# Side-chain changes in a minibinder against a glycoside hydrolase

The target is a glycoside hydrolase family 108 protein from Pseudomonadota.

Target sequence: MPTLKTRVINHILKIEGGYVNDPDDRGGETKFGITKKVARAWGYTGQMKDLSRQTAFAIYETNFWDHLCLDAIATLSHKTAAEIADTAVNMGQVRAVLFLQRALNALNNRATLYADIATDGQMGPQTLAALTGYFNARKNDDGETVLVNALNCLQGAKYIDLTTSRETDEKYLFGWMKNRISIL

Starting binder sequence: MSPLEVFRDFLQSPGGIRALREYLNGLDNPDFSPEEHEEFVQRLFDVPDEDAEEFRRIFREAARELEELRR

Folding the sequences together gives this model.
Amino acid sequence: MPTLKTRVINHILKIEGGYVNDPDDRGGETKFGITKKVARAWGYTGQMKDLSRQTAFAIYETNFWDHLCLDAIATLSHKTAAEIADTAVNMGQVRAVLFLQRALNALNNRATLYADIATDGQMGPQTLAALTGYFNARKNDDGETVLVNALNCLQGAKYIDLTTSRETDEKYLFGWMKNRISIL
Amino acid sequence: MSPLEVFRDFLQSPGGIRALREYLNGLDNPDFSPEEHEEFVQRLFDVPDEDAEEFRRIFREAARELEELRR
Repeated sequence: MPTLKTRVINHILKIEGGYVNDPDDRGGETKFGITKKVARAWGYTGQMKDLSRQTAFAIYETNFWDHLCLDAIATLSHKTAAEIADTAVNMGQVRAVLFLQRALNALNNRATLYADIATDGQMGPQTLAALTGYFNARKNDDGETVLVNALNCLQGAKYIDLTTSRETDEKYLFGWMKNRISIL
Repeated sequence: MSPLEVFRDFLQSPGGIRALREYLNGLDNPDFSPEEHEEFVQRLFDVPDEDAEEFRRIFREAARELEELRR
């Protein structure tokens, strides 16, 4: 059975497709959802059409999976790691970490279970320690379901609340939601 | 992190590339308003109105860079 990392990254590679350089598509040259700019920054010097699936996997592993510490998170909860990955793919890594940090602070029972952490959008030892504390306190109390629900609510409520305050946003919300990459 | 920093990070994600591509391709459709779309994204990232001009600059530059990579 493939690891969560392999499943998630291969799903991203599949959904983003192969080489895109369509004259009718104003977006730039990409392969596997990776732009030339990102590939060059990672160290790839070849032509984009020749970017291998193996190299594309390595780019996502380095820039996405490892940066978010998702191996460590998956050890605590596969569903939590998957939910963070879903938010990161669709709304960026910083937003995904911000949601996690906000959820952990909201769920620490006035810091009695673990201390509040900085909500700085940076995955690191303090956030991982808070997550570990959360699961130590709540693993036998539906902790995984509660945290995943909180993260999902943070992602979803943002979209809907926007359209209730600005009717012009309704013009764009359907397309935005339709085109989300679903990891879960 | 500031809303603009969160937005810059988003633009490097798969969702960000997709959003830029949708913006660029929408410019070919007369029913699409680039300004309305930019404001939708601005609000999604909680960028306050005092930073709206900088937000639009970042968004449009990223879109232009993506379009120029077409070659």

Every structure and every shift in binding described here is predicted, and none is measured.

## Binder helices 1 and 2 and the loop between them

With the starting binder as the reference, the first variant has proline in place of Glu22, a helix 2 residue that hydrogen-bonds to target Asn179. Predicted binding is weaker. Proline only grazes Asn179, and binder Asp9 loses its hydrogen bonds to the target backbone. Lacking an amide hydrogen, proline probably disturbs the helix as well as removing a polar contact.

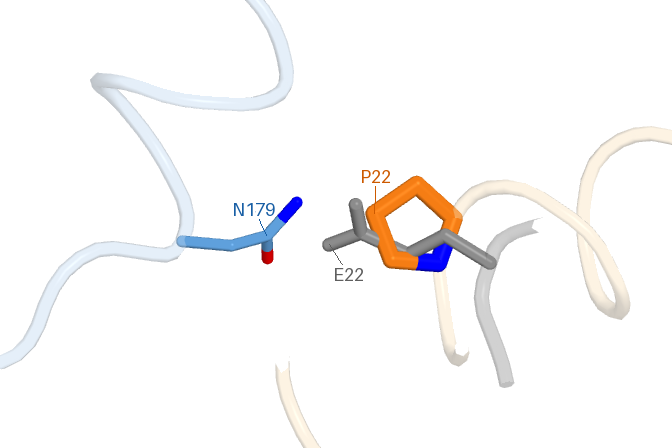
Proline in place of binder Glu22 beside target Asn179, with the old side chain gray, the new one orange and the target blue. Each close-up shows one of several predicted models, with close polar atoms joined by dashes; the text counts only contacts that most of the models share.

Next is valine in place of Phe10, whose ring reaches from helix 1 to target Asn90, Met91 and Trp176. This variant ranks worse. Valine leaves all of these behind and merely brushes target Gly92, so it seems too short to fill the space.

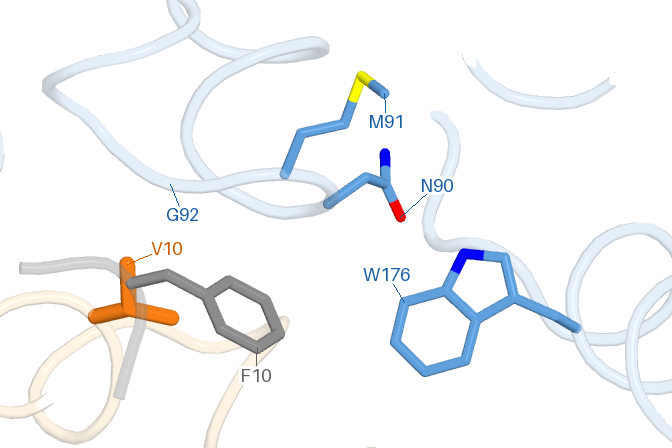
Valine in place of binder Phe10, with target Asn90, Met91, Gly92 and Trp176.

Threonine in place of Asp28 changes a helix 2 residue that forms a salt bridge with target Arg26. Computed binding stays about level, and the change is not kept. Threonine hardly meets Arg26, which suggests that this bridge adds little, perhaps because other binder residues also engage that arginine.

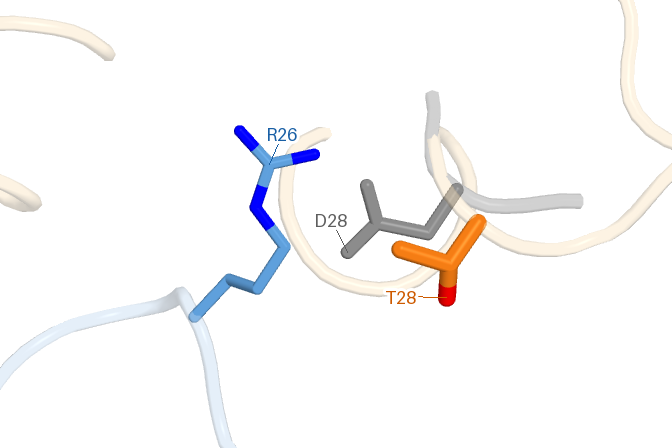
Threonine in place of binder Asp28, next to target Arg26.

Another variant has tyrosine in place of Phe10, the ring against target Asn90, Met91 and Trp176. Computed binding goes down. Tyrosine keeps these neighbours and adds target Gly92, while binder Arg70 loses hydrogen bonds to the target backbone. The local contacts do not explain the drop, though burying a hydroxyl without a partner may be costly.

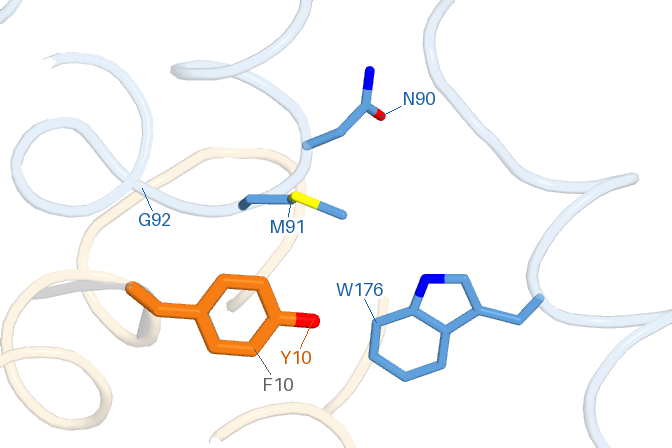
Tyrosine in place of binder Phe10, among target Asn90, Met91, Gly92 and Trp176.

Lysine goes in place of Arg21, which from helix 2 forms a salt bridge with target Asp25, touches Gly27 and hydrogen-bonds to Thr30 and the Gly28 backbone. The variant ranks about the same, and arginine stays. Lysine retains only the Gly27 contact, so the polar network apparently gives little net benefit.

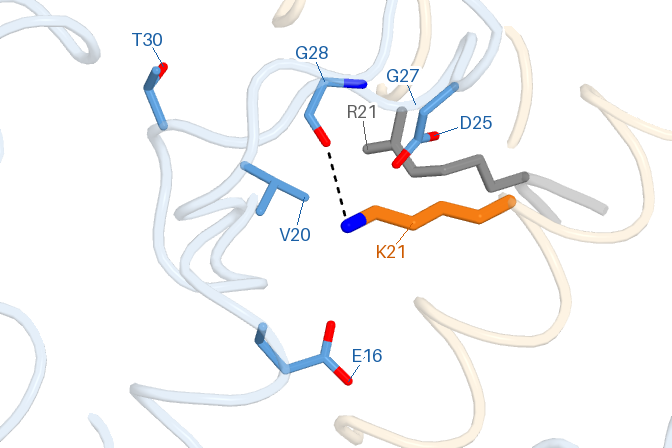
Lysine in place of binder Arg21, near target Asp25, Gly27, Gly28 and Thr30.

The loop between the helices receives lysine in place of Ser13, which has only faint contact with target Ala88, Val89 and Gly92. Predicted binding is far weaker. The binder can no longer be placed reliably on the target, leaving no new contacts to read. One possibility is that this turn has no room for a long, charged side chain.

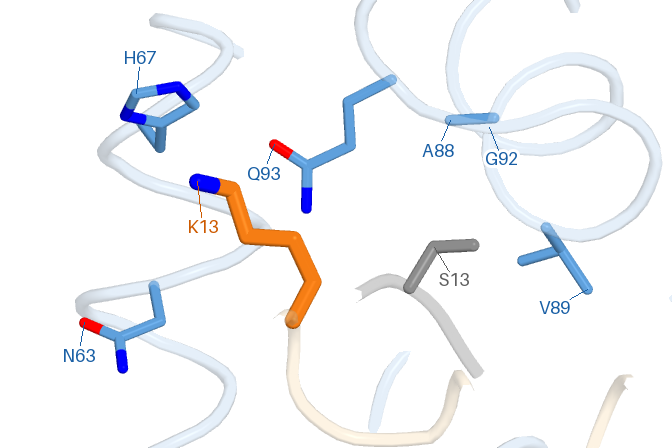
Lysine in place of binder Ser13, with target residues including Ala88, Val89 and Gly92.

Leucine in place of Asp9 alters a helix 1 residue that rests against target Val94 and hydrogen-bonds to the backbone of Gln93 and Val94. It ranks worse than the reference. Leucine still touches Val94, but its side chain cannot accept hydrogen bonds, and nonpolar contact appears not to make up for them.

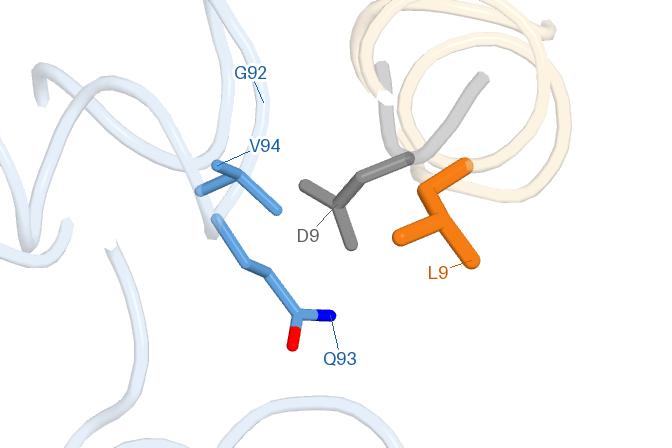
Leucine in place of binder Asp9, beside target Gly92, Gln93 and Val94.

## Helix 3 near target Leu162, and the neighbouring binder helices

In helix 3, phenylalanine goes in place of Leu44. The leucine lies against target Lys158, Tyr159, Leu162 and Trp176, and its backbone hydrogen-bonds to target Arg95. Predicted binding is stronger, and this variant becomes the reference. The new residue keeps those contacts, reaches target Met91 and adds a backbone hydrogen bond to Lys158. A larger, wholly nonpolar side chain probably fills this mostly hydrophobic pocket better.

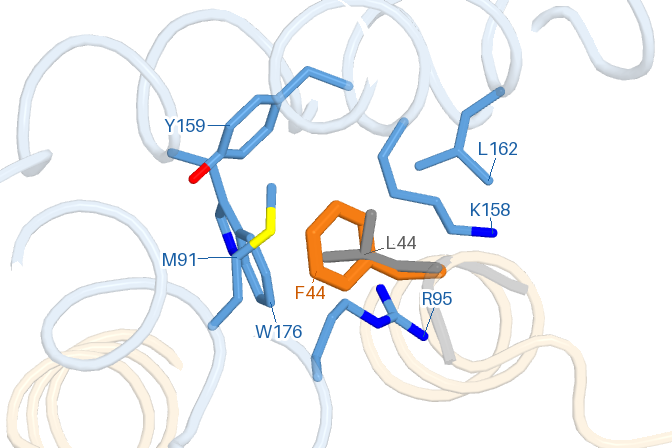
Phenylalanine in place of binder Leu44, with target Met91, Arg95, Lys158, Tyr159, Leu162 and Trp176.

Tyrosine in place of Phe44 adds a hydroxyl to the ring in that same pocket. Computed binding goes down sharply. Tyrosine stays with target Lys158 and Leu162 but loses Met91, Arg95, Tyr159 and Trp176. The likely cause is that the pocket cannot house the polar tip, which forces the ring to shift.

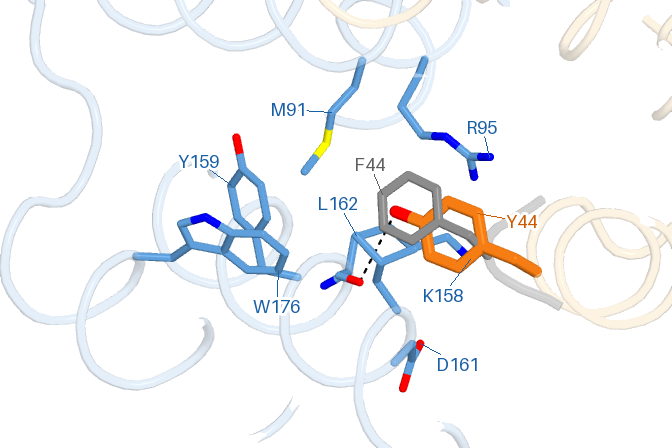
Tyrosine in place of binder Phe44, with target residues including Met91, Lys158, Tyr159, Leu162 and Trp176.

Over in helix 2, the change is asparagine in place of Leu24, which touches target Arg26 and hydrogen-bonds to it through the backbone. Predicted binding is essentially unchanged, and the reference stands. Asparagine keeps the contact without the hydrogen bond, so this position does not seem to need a hydrophobic side chain.

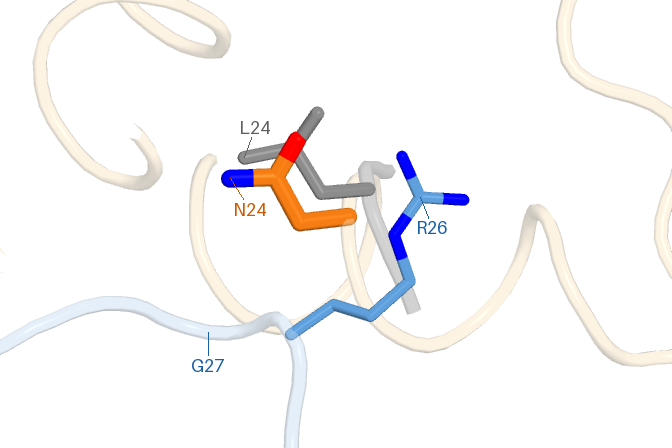
Asparagine in place of binder Leu24, beside target Arg26 and Gly27.

Tryptophan in place of Phe40 enlarges a helix 3 ring that sits among target Leu162, Asp169, Tyr172, Leu173 and Trp176. The variant ranks worse. Only the Leu162 contact survives, and binder Phe10 and Ala19 also come away from target Trp176. The indole is probably too bulky for the site and unsettles the packing around it.

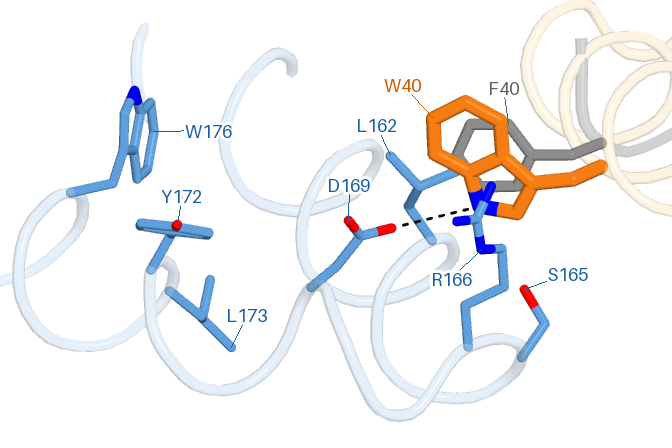
Tryptophan in place of binder Phe40, with target residues including Leu162, Asp169, Tyr172, Leu173 and Trp176.

Helix 1 now takes tryptophan in place of Asp9, the hydrogen-bond partner of the target backbone at Gln93 and Val94. Predicted binding is much weaker. Tryptophan lies against target Ile12 and Glu16 instead, and binder Pro14 leaves target Val89. Losing the hydrogen bonds while adding bulk seems to push the binder into a different pose.

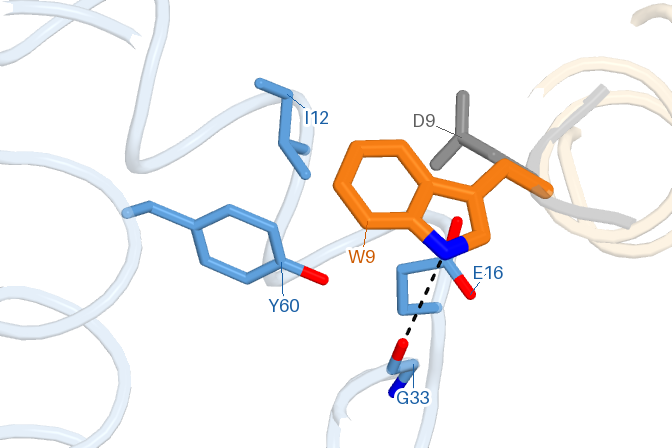
Tryptophan in place of binder Asp9, with the old binder laid onto the new pose near target Ile12, Glu16, Gly33 and Tyr60.

Proline goes in place of Phe44, the ring enclosed by target Met91, Lys158, Tyr159, Leu162 and Trp176. This ranks far worse, and no dependable arrangement of the complex emerges. Proline would be expected both to leave the pocket largely empty and to distort helix 3.

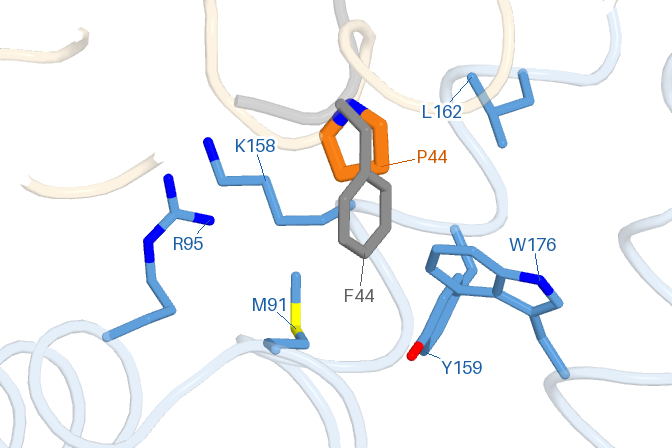
Proline in place of binder Phe44, with target Met91, Arg95, Lys158, Tyr159, Leu162 and Trp176.

## Target Tyr172 and the charged patches of the site

Lysine in place of Arg18 changes a helix 2 residue that pairs with target Glu16 and touches Ile181. Computed binding hardly moves, so the reference keeps arginine. Lysine gives up the salt bridge and lies along target Asn179 and Ile181. Either the bridge is worth little or the new contacts offset its loss.

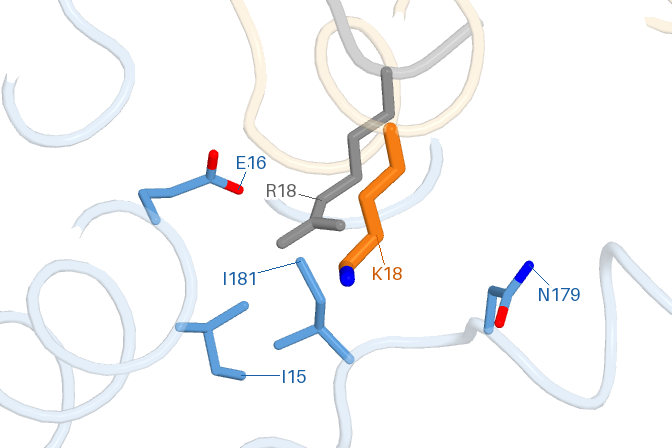
Lysine in place of binder Arg18, near target Ile15, Glu16, Asn179 and Ile181.

The next variant has phenylalanine in place of His37, a helix 3 residue that leans on target Tyr172 and hydrogen-bonds to Trp176. Computed binding goes up, and the reference now carries both Phe37 and Phe44. The new ring rests against Tyr172 and Trp176, while binder Glu22 switches its hydrogen bond from target Trp176 to Asn179. A nonpolar ring plausibly suits these aromatic neighbours better than histidine does, even without the hydrogen bond.

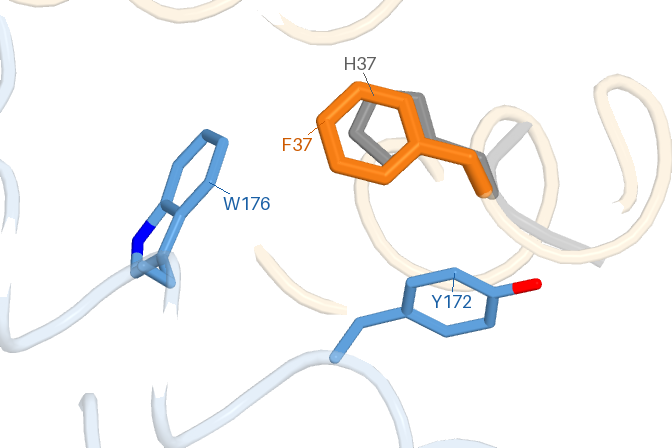
Phenylalanine in place of binder His37, beside target Tyr172 and Trp176.

Aspartate in place of Glu36 shortens a helix 3 side chain that forms a salt bridge with target Lys171 and both touches and hydrogen-bonds to Tyr172. Predicted binding is weaker. Aspartate bridges to target Arg166 as well as Lys171 but loses Tyr172, and the backbone of binder Asp31 lets go of Lys171. Reach seems to matter here beyond charge alone.

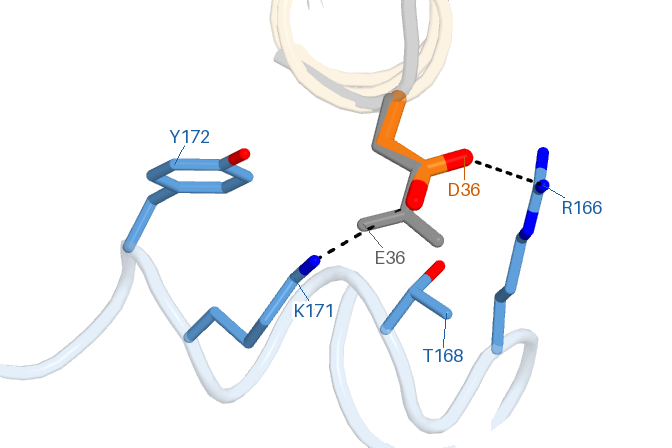
Aspartate in place of binder Glu36, with target Arg166, Thr168, Lys171 and Tyr172.

At the end of helix 3, glutamate goes in place of Phe45, which lies against target Arg95. The variant ranks far worse. Its position on the target is too uncertain for contacts to be assigned. Although glutamate could in principle pair with arginine, the ring may be needed to cover that side chain or to support the binder's own fold.

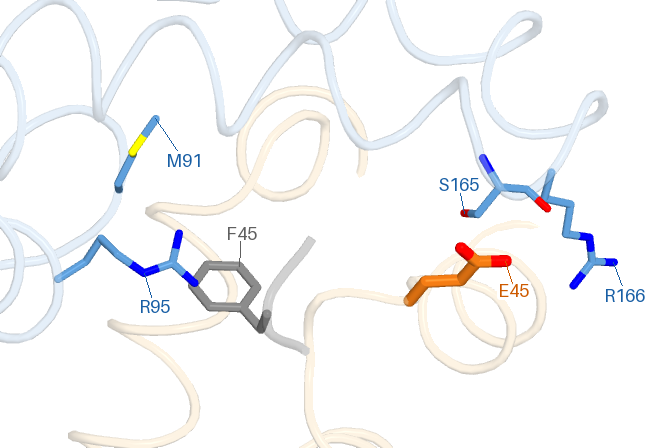
Glutamate in place of binder Phe45, with the variant laid onto the earlier design's pose near target Met91, Arg95, Ser165 and Arg166.

Aspartate in place of Glu39 shortens the helix 3 residue that forms a salt bridge with target Arg166. Predicted binding is about the same, and the change is not adopted. Aspartate makes no consistent contact with the target, which suggests that the bridge is dispensable.

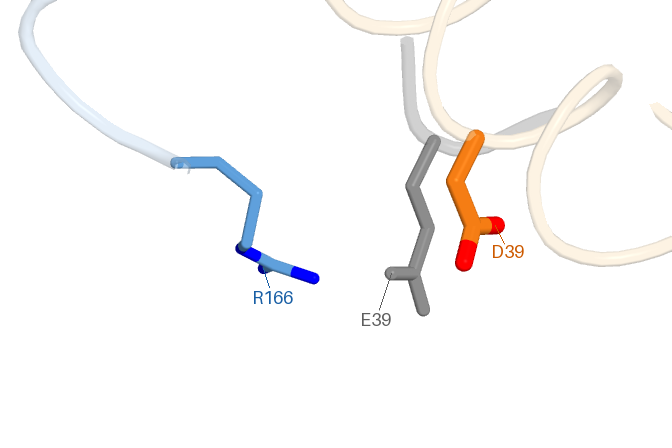
Aspartate in place of binder Glu39, near target Arg166.

## The whole interface

The best design has phenylalanine in place of both His37 and Leu44. It ranks far better than the starting binder, and its interface is predicted with confidence.

Final binder sequence: MSPLEVFRDFLQSPGGIRALREYLNGLDNPDFSPEEFEEFVQRFFDVPDEDAEEFRRIFREAARELEELRR

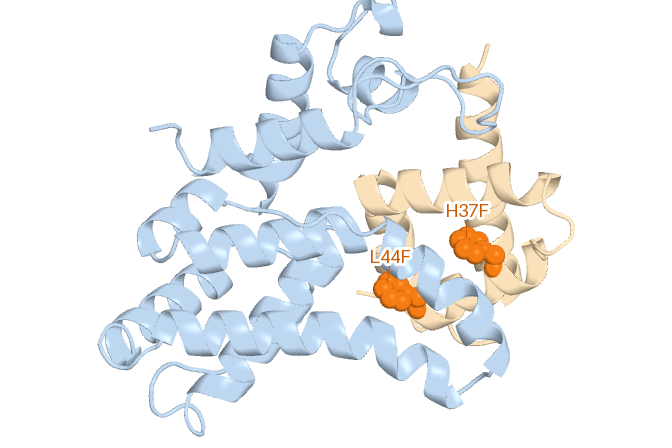
The whole final complex, with the target pale blue, the binder pale orange and the changed side chains, Phe37 and Phe44, as orange spheres.

The predictions favor a binder that surrounds target Trp176 and the nearby Met91, Tyr159, Leu162 and Tyr172 with nonpolar rings. Binder positions 10, 37, 40 and 44 carry this part of the interface, and phenylalanine ranks best among the residues tried at each. The fit appears close: smaller side chains at 10 and 44 rank worse, but so do tyrosine at either position and tryptophan at 40. Phenylalanine is also strongly preferred over glutamate at 45, against target Arg95.

Among the binder's polar residues, the predictions favor aspartate at 9, hydrogen-bonded to the target backbone at Gln93 and Val94, and glutamate at 36, long enough to reach target Tyr172 as well as Lys171. The salt bridges from binder positions 18, 21, 28 and 39 can each be lost with little predicted effect, though they are not tested together, and position 24 tolerates asparagine. The changes to avoid are proline at helical positions 22 and 44, lysine in place of the small loop residue Ser13, hydrophobic side chains at 9, and extra bulk or polarity on the phenylalanine rings around target Trp176.